# Fitting a nanobody to a Parcubacteria plasmid stabilization protein

An arginine on a short helix gives this site its distinctive positive charge, next to a strand whose backbone is open to pairing. The target is a plasmid stabilization protein from the Parcubacteria group, possibly one domain of it. None of these binders has been made or tested, so all structures and binding effects are predictions.

Target sequence: MYTILQTSSARRQYKKLPRDVAENVAKLFTGEFAEDPFSSTLDIVKLKVPISGYRIRAGDYRILYTVEKKQITVYSIKHRKDAYRR

Starting nanobody: QVQLVESGGGSVQAGGSLRLSCAASGSTLSTYNTGWFRQAPGKEREGVAALFRDFGPPYYANSVKGRFTVSLDNAKNTVYLQMNSLKPEDTALYYCAATKRFIIYGVPAELFDYWGQGTQVTVSA

Co-folded model of the target and the binder:
Amino acid sequence: MYTILQTSSARRQYKKLPRDVAENVAKLFTGEFAEDPFSSTLDIVKLKVPISGYRIRAGDYRILYTVEKKQITVYSIKHRKDAYRR
Amino acid sequence: QVQLVESGGGSVQAGGSLRLSCAASGSTLSTYNTGWFRQAPGKEREGVAALFRDFGPPYYANSVKGRFTVSLDNAKNTVYLQMNSLKPEDTALYYCAATKRFIIYGVPAELFDYWGQGTQVTVSA
Repeated sequence: MYTILQTSSARRQYKKLPRDVAENVAKLFTGEFAEDPFSSTLDIVKLKVPISGYRIRAGDYRILYTVEKKQITVYSIKHRKDAYRR
Repeated sequence: QVQLVESGGGSVQAGGSLRLSCAASGSTLSTYNTGWFRQAPGKEREGVAALFRDFGPPYYANSVKGRFTVSLDNAKNTVYLQMNSLKPEDTALYYCAATKRFIIYGVPAELFDYWGQGTQVTVSA
């Protein structure tokens, strides 16, 4: 089971989500994703940058994270139109 | 700096209940992630339950799901662990812990900065 951390910016982004989106993201974090953040049953893409960076889709939102050892660090939660800015 | 003091431990027969308390001073607990850990003799410390200050559900170890409930009383600045249907396997020294780290899910002891002294729970057959 992986520990899931977030950056302060990702925490702020999470708090701004519509309620239904926030609930779905919470279910994602407490389900299969926590057991396997590389699962082929999830819509996950390996990113070129940063090293150990990944993206998982949650509806119209994109969640960007890194994985090191047994820790997942979520650093961005944005609507797909904004996901790769900054 | 938060200081944590556990209480409510004791001896109980299997099937019984206990409620542990973790009273905090020096800081407001609602601004922390809080967790309950336990350590049985000869075993590694394990995370049992946690409350996350961000809007996720509480964490429970599989061995305690449905039997244990963690809660926070902001007015008393105290986190509780209600333990029902206790089993001899629940016998351990129970610790309350807290951290400002931004944890969404999981209870890795190494990420918790502040610890209480522990309270013993003994469950007899």

Numbering runs sequentially along each chain, without an antibody scheme. Initially, the binder's CDR3 loop pairs with the target strand, hydrogen bonding backbone to backbone with I4 and Q6. In CDR2, D54 forms a salt bridge with that arginine, target R11, while F55 rests against target Y14. All mutations are in the binder.

## Round 1: Y105N

In this binder, Y105N is predicted to reduce binding. The CDR3 tyrosine lies against target I4 and T30, and the asparagine variant cannot be placed reliably. The lost ring surface may matter in this setting. The starting design remains the current lead.

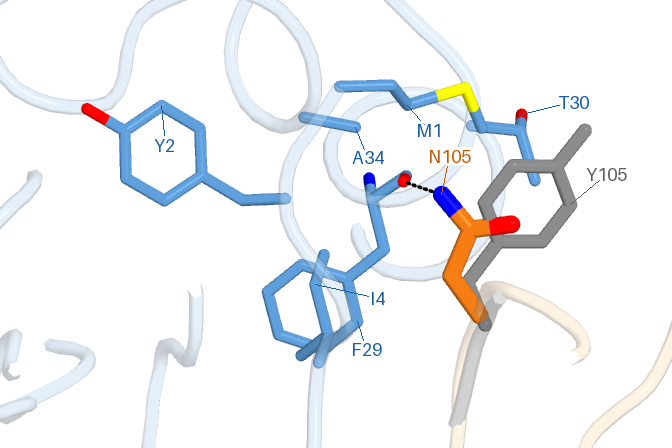
Y105N near target I4, F29 and T30, with the old side chain gray, the new one orange and target residues blue. These views use one predicted model apiece and draw its polar contacts as dashes; some don't hold up in repeat predictions, and the text doesn't count them.

## Round 2: F102N

Looking at F102N, the predicted binding verdict is strongly favorable. The CDR3 phenylalanine spreads across target Q6, T7, S8 and R11, whereas asparagine touches only Q6 and keeps the backbone bond. Binder Y59 also gains contact with target M1. A compact polar group plausibly suits this polar patch better than a greasy ring. This variant becomes the current lead.

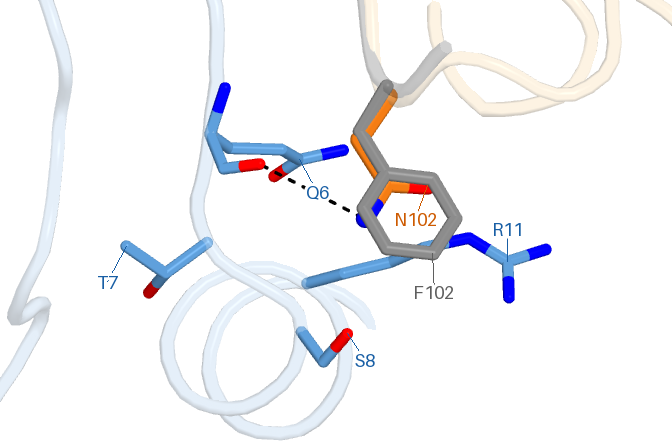
F102N beside target Q6, T7, S8 and R11.

## Round 3: Y59S, I104W, Y105M, L111T

Predicted binding for the Y59S, I104W, Y105M and L111T variant is far weaker than for the current lead. No dependable arrangement emerges. Tryptophan may overcrowd the space by target I4, F29 and V74, while serine and threonine offer less surface to target M1 and L5. No single mutation can be blamed, and none is kept.

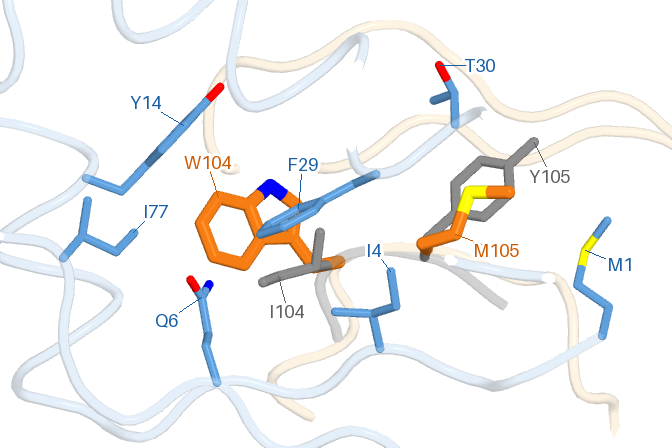
I104W and Y105M near target I4, Q6, F29 and T30.

## Round 4: Y105M

With Y105M alone, the modelled binder holds the target about as firmly. Methionine keeps the contacts with target I4 and T30 but loses M1, and binder I104 parts from target L5 and V74. A flexible hydrophobic chain apparently substitutes for the ring. The current lead keeps its tyrosine.

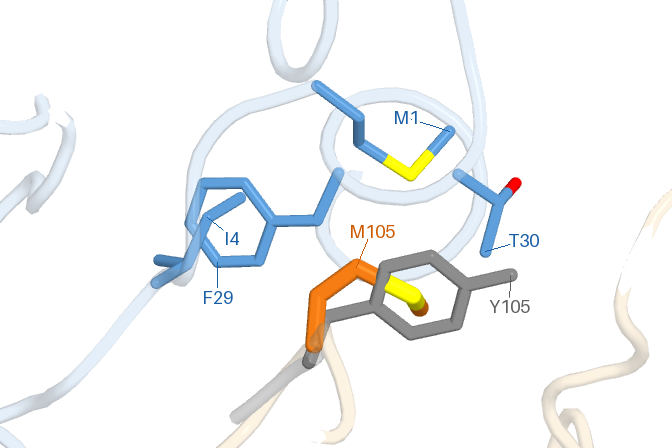
Y105M beside target M1, I4, F29 and T30.

## Round 5: P57L, R101I, I104V, Y105N

Where P57L, R101I, I104V and Y105N are made, predicted affinity climbs. N105 gives up target M1 and T30 but hydrogen bonds to the backbone of target F29. V104 stays against target I4, Q6 and F29, releasing L5 and V74. L57 and I101 only graze target T30 and L5, respectively, and binder D54 loses its hydrogen bond to target Q6.

The gain belongs to the set, and all four enter the current lead. The contrast with round 1 suggests that the value of N105 depends on its neighbors.

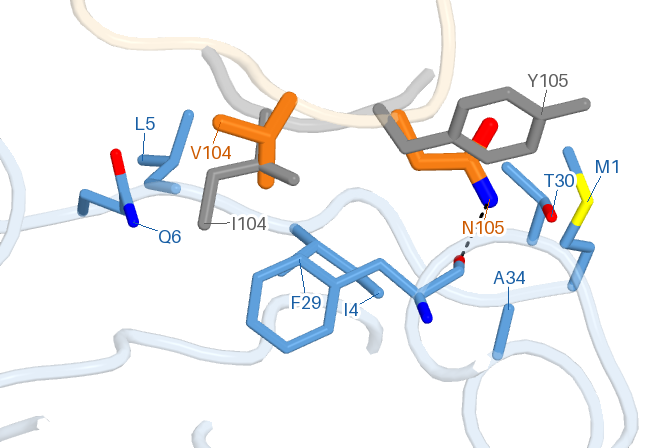
Y105N and I104V near target I4, L5, Q6, F29 and T30.

## Round 6: N102Y

Introduced into the current lead, N102Y produces a large predicted loss in binding. By now the N102 side chain also hydrogen bonds to the backbone of target Q6. Tyrosine removes that amide and restores a bulky ring, which may explain why the model finds no convincing fit. N102 stays.

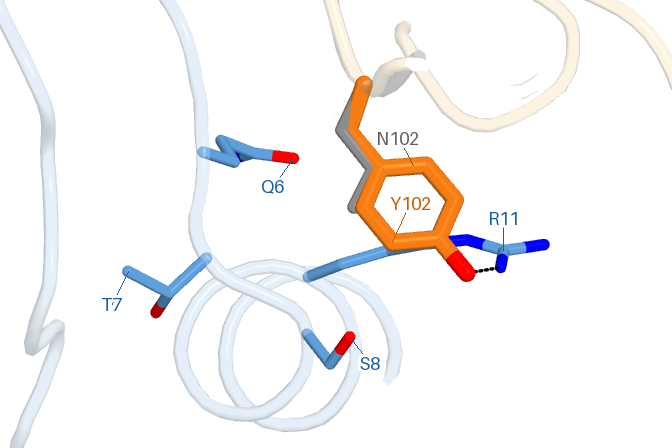
N102Y beside target Q6, T7, S8 and R11.

## Round 7: V104I

In this binder, V104I is expected to reduce binding. Both residues touch target I4, Q6 and F29 and keep the backbone bond to I4, so the contacts do not explain the drop. The extra carbon may strain a snug fit. V104 stays.

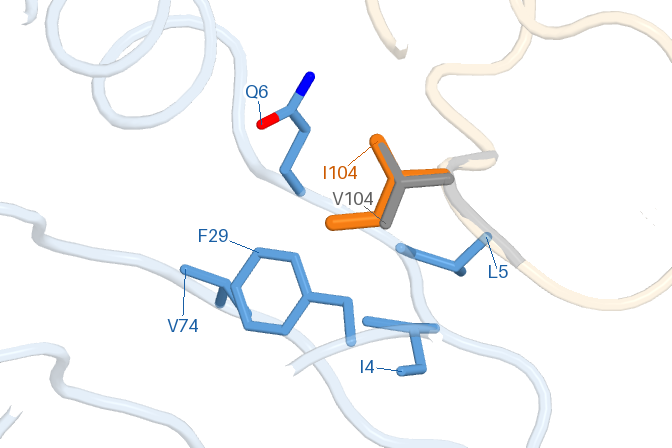
V104I near target I4, Q6, F29 and V74.

## Round 8: N102T

Looking at N102T, the computed binding verdict is strongly unfavorable. The binder's position becomes uncertain. Threonine is small and polar, but its short, branched side chain probably cannot reach the backbone of target Q6 as asparagine does. The current lead stands.

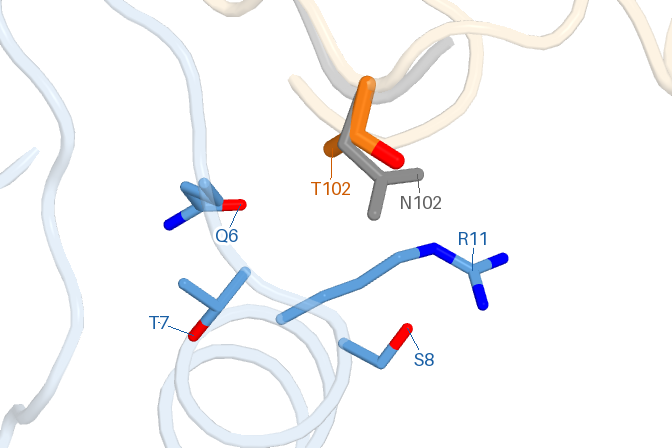
N102T beside target Q6, T7, S8 and R11.

## Round 9: N102S, I103S

Predicted binding for the N102S and I103S variant seems far below that of the current lead. It has no reliable placement. The serines remove both the amide that bonds to target Q6 and the hydrophobic cover on target L5. Either loss could be responsible, and neither mutation is kept.

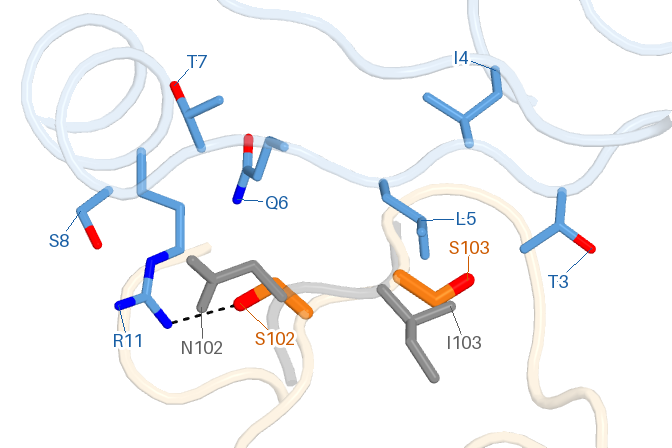
N102S and I103S near target L5, Q6 and T7.

## Round 10: R53T, D54N, Y59R, I103P

With R53T, D54N, Y59R and I103P, the modelled binder holds the target much less firmly. No trustworthy complex emerges. Neutral N54 cannot form the salt bridge to target R11, proline may distort the paired CDR3 strand, and Y59R replaces the ring against target M1. These effects cannot be separated from each other or from R53T, and all four are dropped.

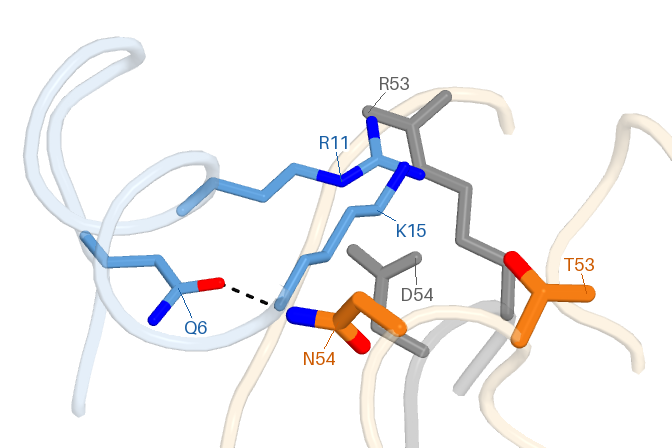
D54N and R53T near target Q6, R11 and K15.

## Round 11: Y59W

Where Y59W is made, predicted affinity is roughly preserved. The CDR2 tyrosine touches target M1, while tryptophan finds no lasting partner, so that contact seems dispensable. The current lead is unchanged.

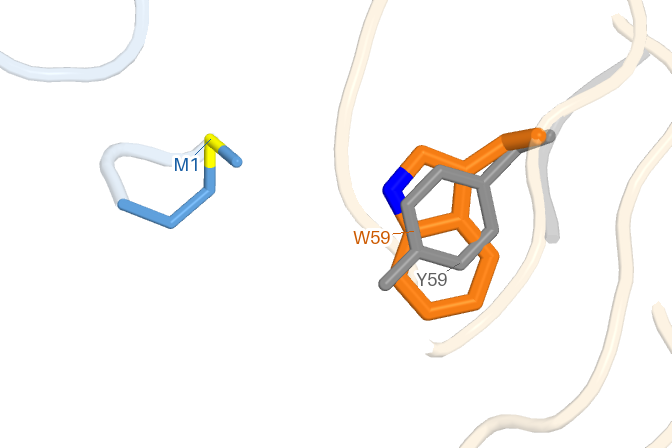
Y59W near target M1.

## Round 12: R53Q

Introduced into the current lead, R53Q produces a large loss in computed binding. Binder R53 sits near target R11, so removing its charge should ease repulsion. Glutamine brushes R11, and binder D54 even gains a salt bridge to target K15. The contacts do not account for the loss, though arginine may help shape CDR2. R53 stays.

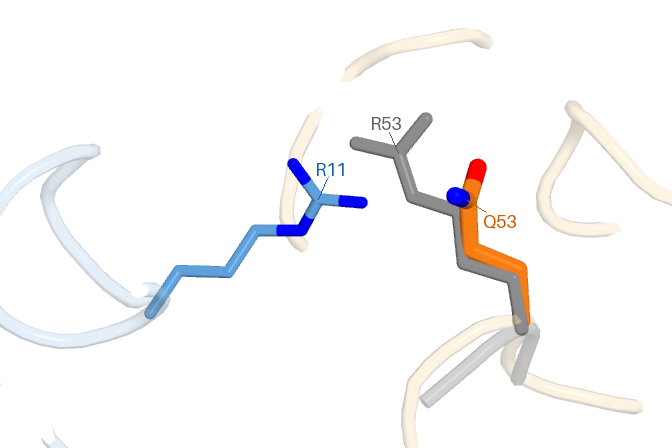
R53Q beside target R11.

## Round 13: T28P, A109P

In this binder, T28P and A109P together are predicted to boost binding. Neither position, in CDR1 and CDR3 respectively, steadily touches the target before or after. Proline restricts backbone motion, so one or both may hold a loop in a useful shape. Both join the current lead.

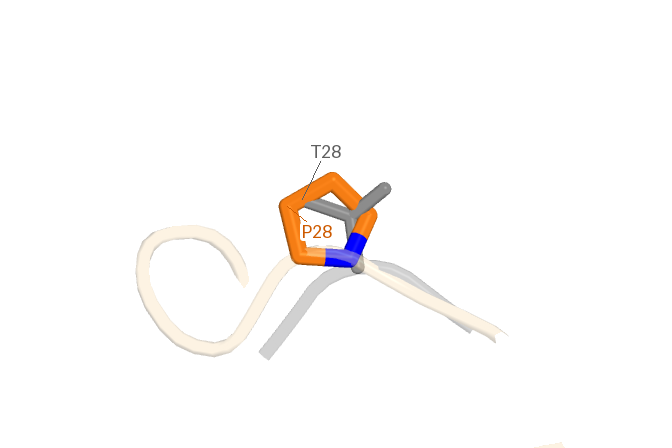
T28P, with no target residue close enough to be drawn.

## Round 14: N102F, N105G

Looking at N102F with N105G, the predicted binding verdict is strongly unfavorable. The model cannot settle on a fit. The pair removes the side-chain hydrogen bonds to the backbone of target Q6 and F29, and glycine may also loosen the loop. Both asparagines stay.

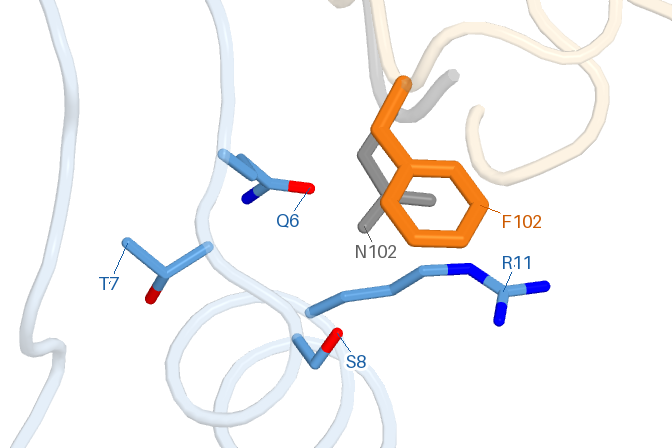
N102F beside target Q6, T7, S8 and R11.

## Round 15: N105Y

Expected binding for the N105Y variant is weaker than for the current lead. Tyrosine keeps the backbone pairing with target I4 and adds contact with target M1, T30 and A34, but loses the hydrogen bond to F29. In this loop, unlike the starting one, that bond appears to outweigh the extra surface. N105 stays.

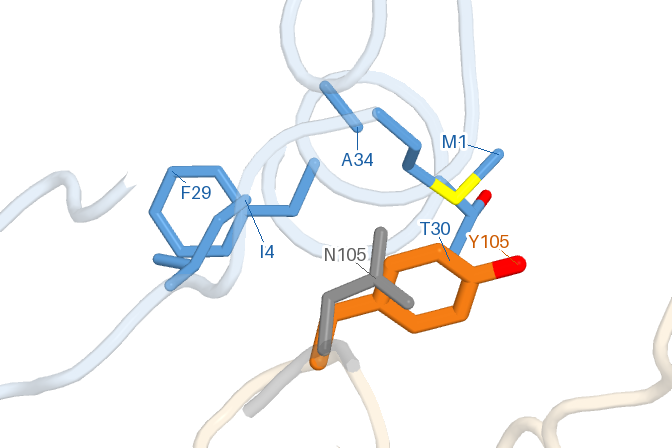
N105Y near target M1, I4, F29, T30 and A34.

## Round 16: F55M, V104D, G106S, L111M

With F55M, V104D, G106S and L111M, the binder is predicted to hold the target far less firmly. Its placement is unresolved. Aspartate would put a charge against hydrophobic target I4 and F29, and methionine replaces the ring against target Y14, A26 and F29. Both are plausible causes, although G106S and L111M could contribute despite little prior contact there. None is kept.

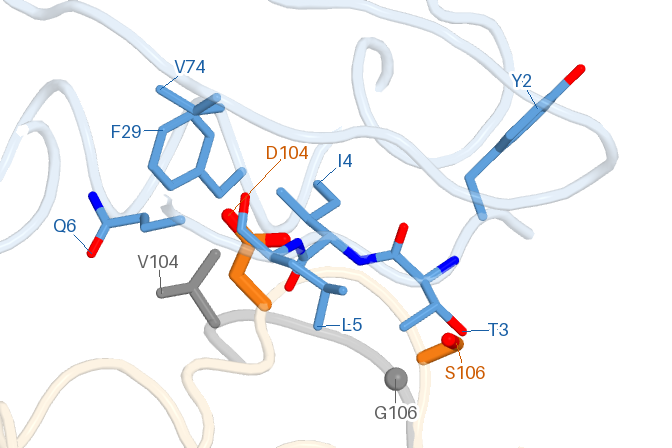
V104D and G106S, laid onto the earlier design's pose, near target I4, Q6 and F29.

## Round 17: I103V, V104M, N105L, P108Y

Where I103V, V104M, N105L and P108Y are made, modelled affinity falls sharply. V103 still covers target L5, M104 extends to target Y14 and V74, and Y108 hydrogen bonds to the backbone of target M1. However, L105 loses the bond to target F29, and binder F55 leaves target Y14 and touches T30. The longer methionine may displace that ring, though no mutation is isolated. The current lead stands.

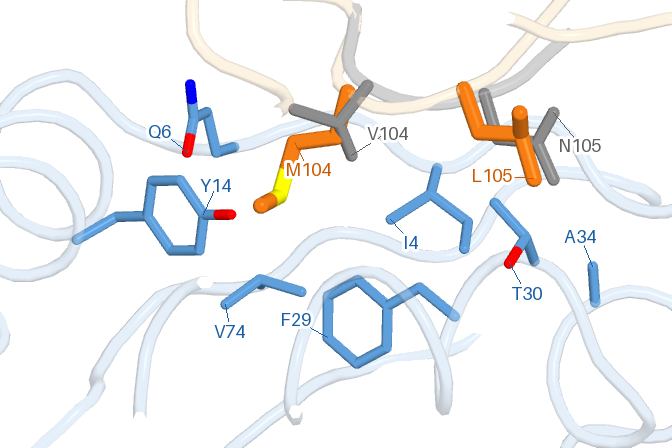
V104M and N105L near target I4, Y14, F29, T30 and V74.

## What this target asks of a binder

The best design comes from round 13 and carries T28P, P57L, R101I, F102N, I104V, Y105N and A109P. Its predicted binding is far better than at the start, with moderate confidence in the modelled interface.

Final nanobody: QVQLVESGGGSVQAGGSLRLSCAASGSPLSTYNTGWFRQAPGKEREGVAALFRDFGLPYYANSVKGRFTVSLDNAKNTVYLQMNSLKPEDTALYYCAATKINIVNGVPPELFDYWGQGTQVTVSA

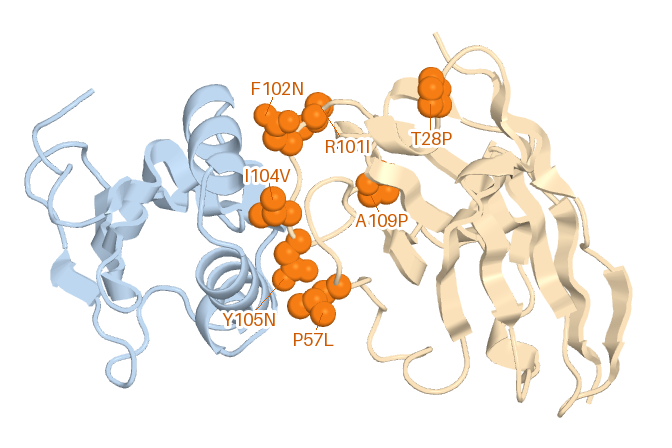
The final complex, with the target pale blue, the binder pale orange and side chains that differ from the start as orange spheres.

The predictions favor a CDR3 paired with the backbone of target I4 and Q6. Asparagine suits binder position 102, where it bonds to the backbone of target Q6. It also suits 105, bonding to target F29, once the other round 5 mutations are present. Between them, the favored residues are hydrophobic: I103 over target L5 and compact V104 against target I4 and F29.

In CDR2, the favored design keeps acidic D54 at target R11 and aromatic F55 against target Y14, although neither is tested alone. R53 is preferred over glutamine despite its charge, and the P28 and P109 pair helps without direct contact.

The predictions argue against rings or threonine at 102 and, less firmly, against added bulk or charge at 104. Well-placed hydrogen bonds and a close fit appear to count for more here than a broader contact surface.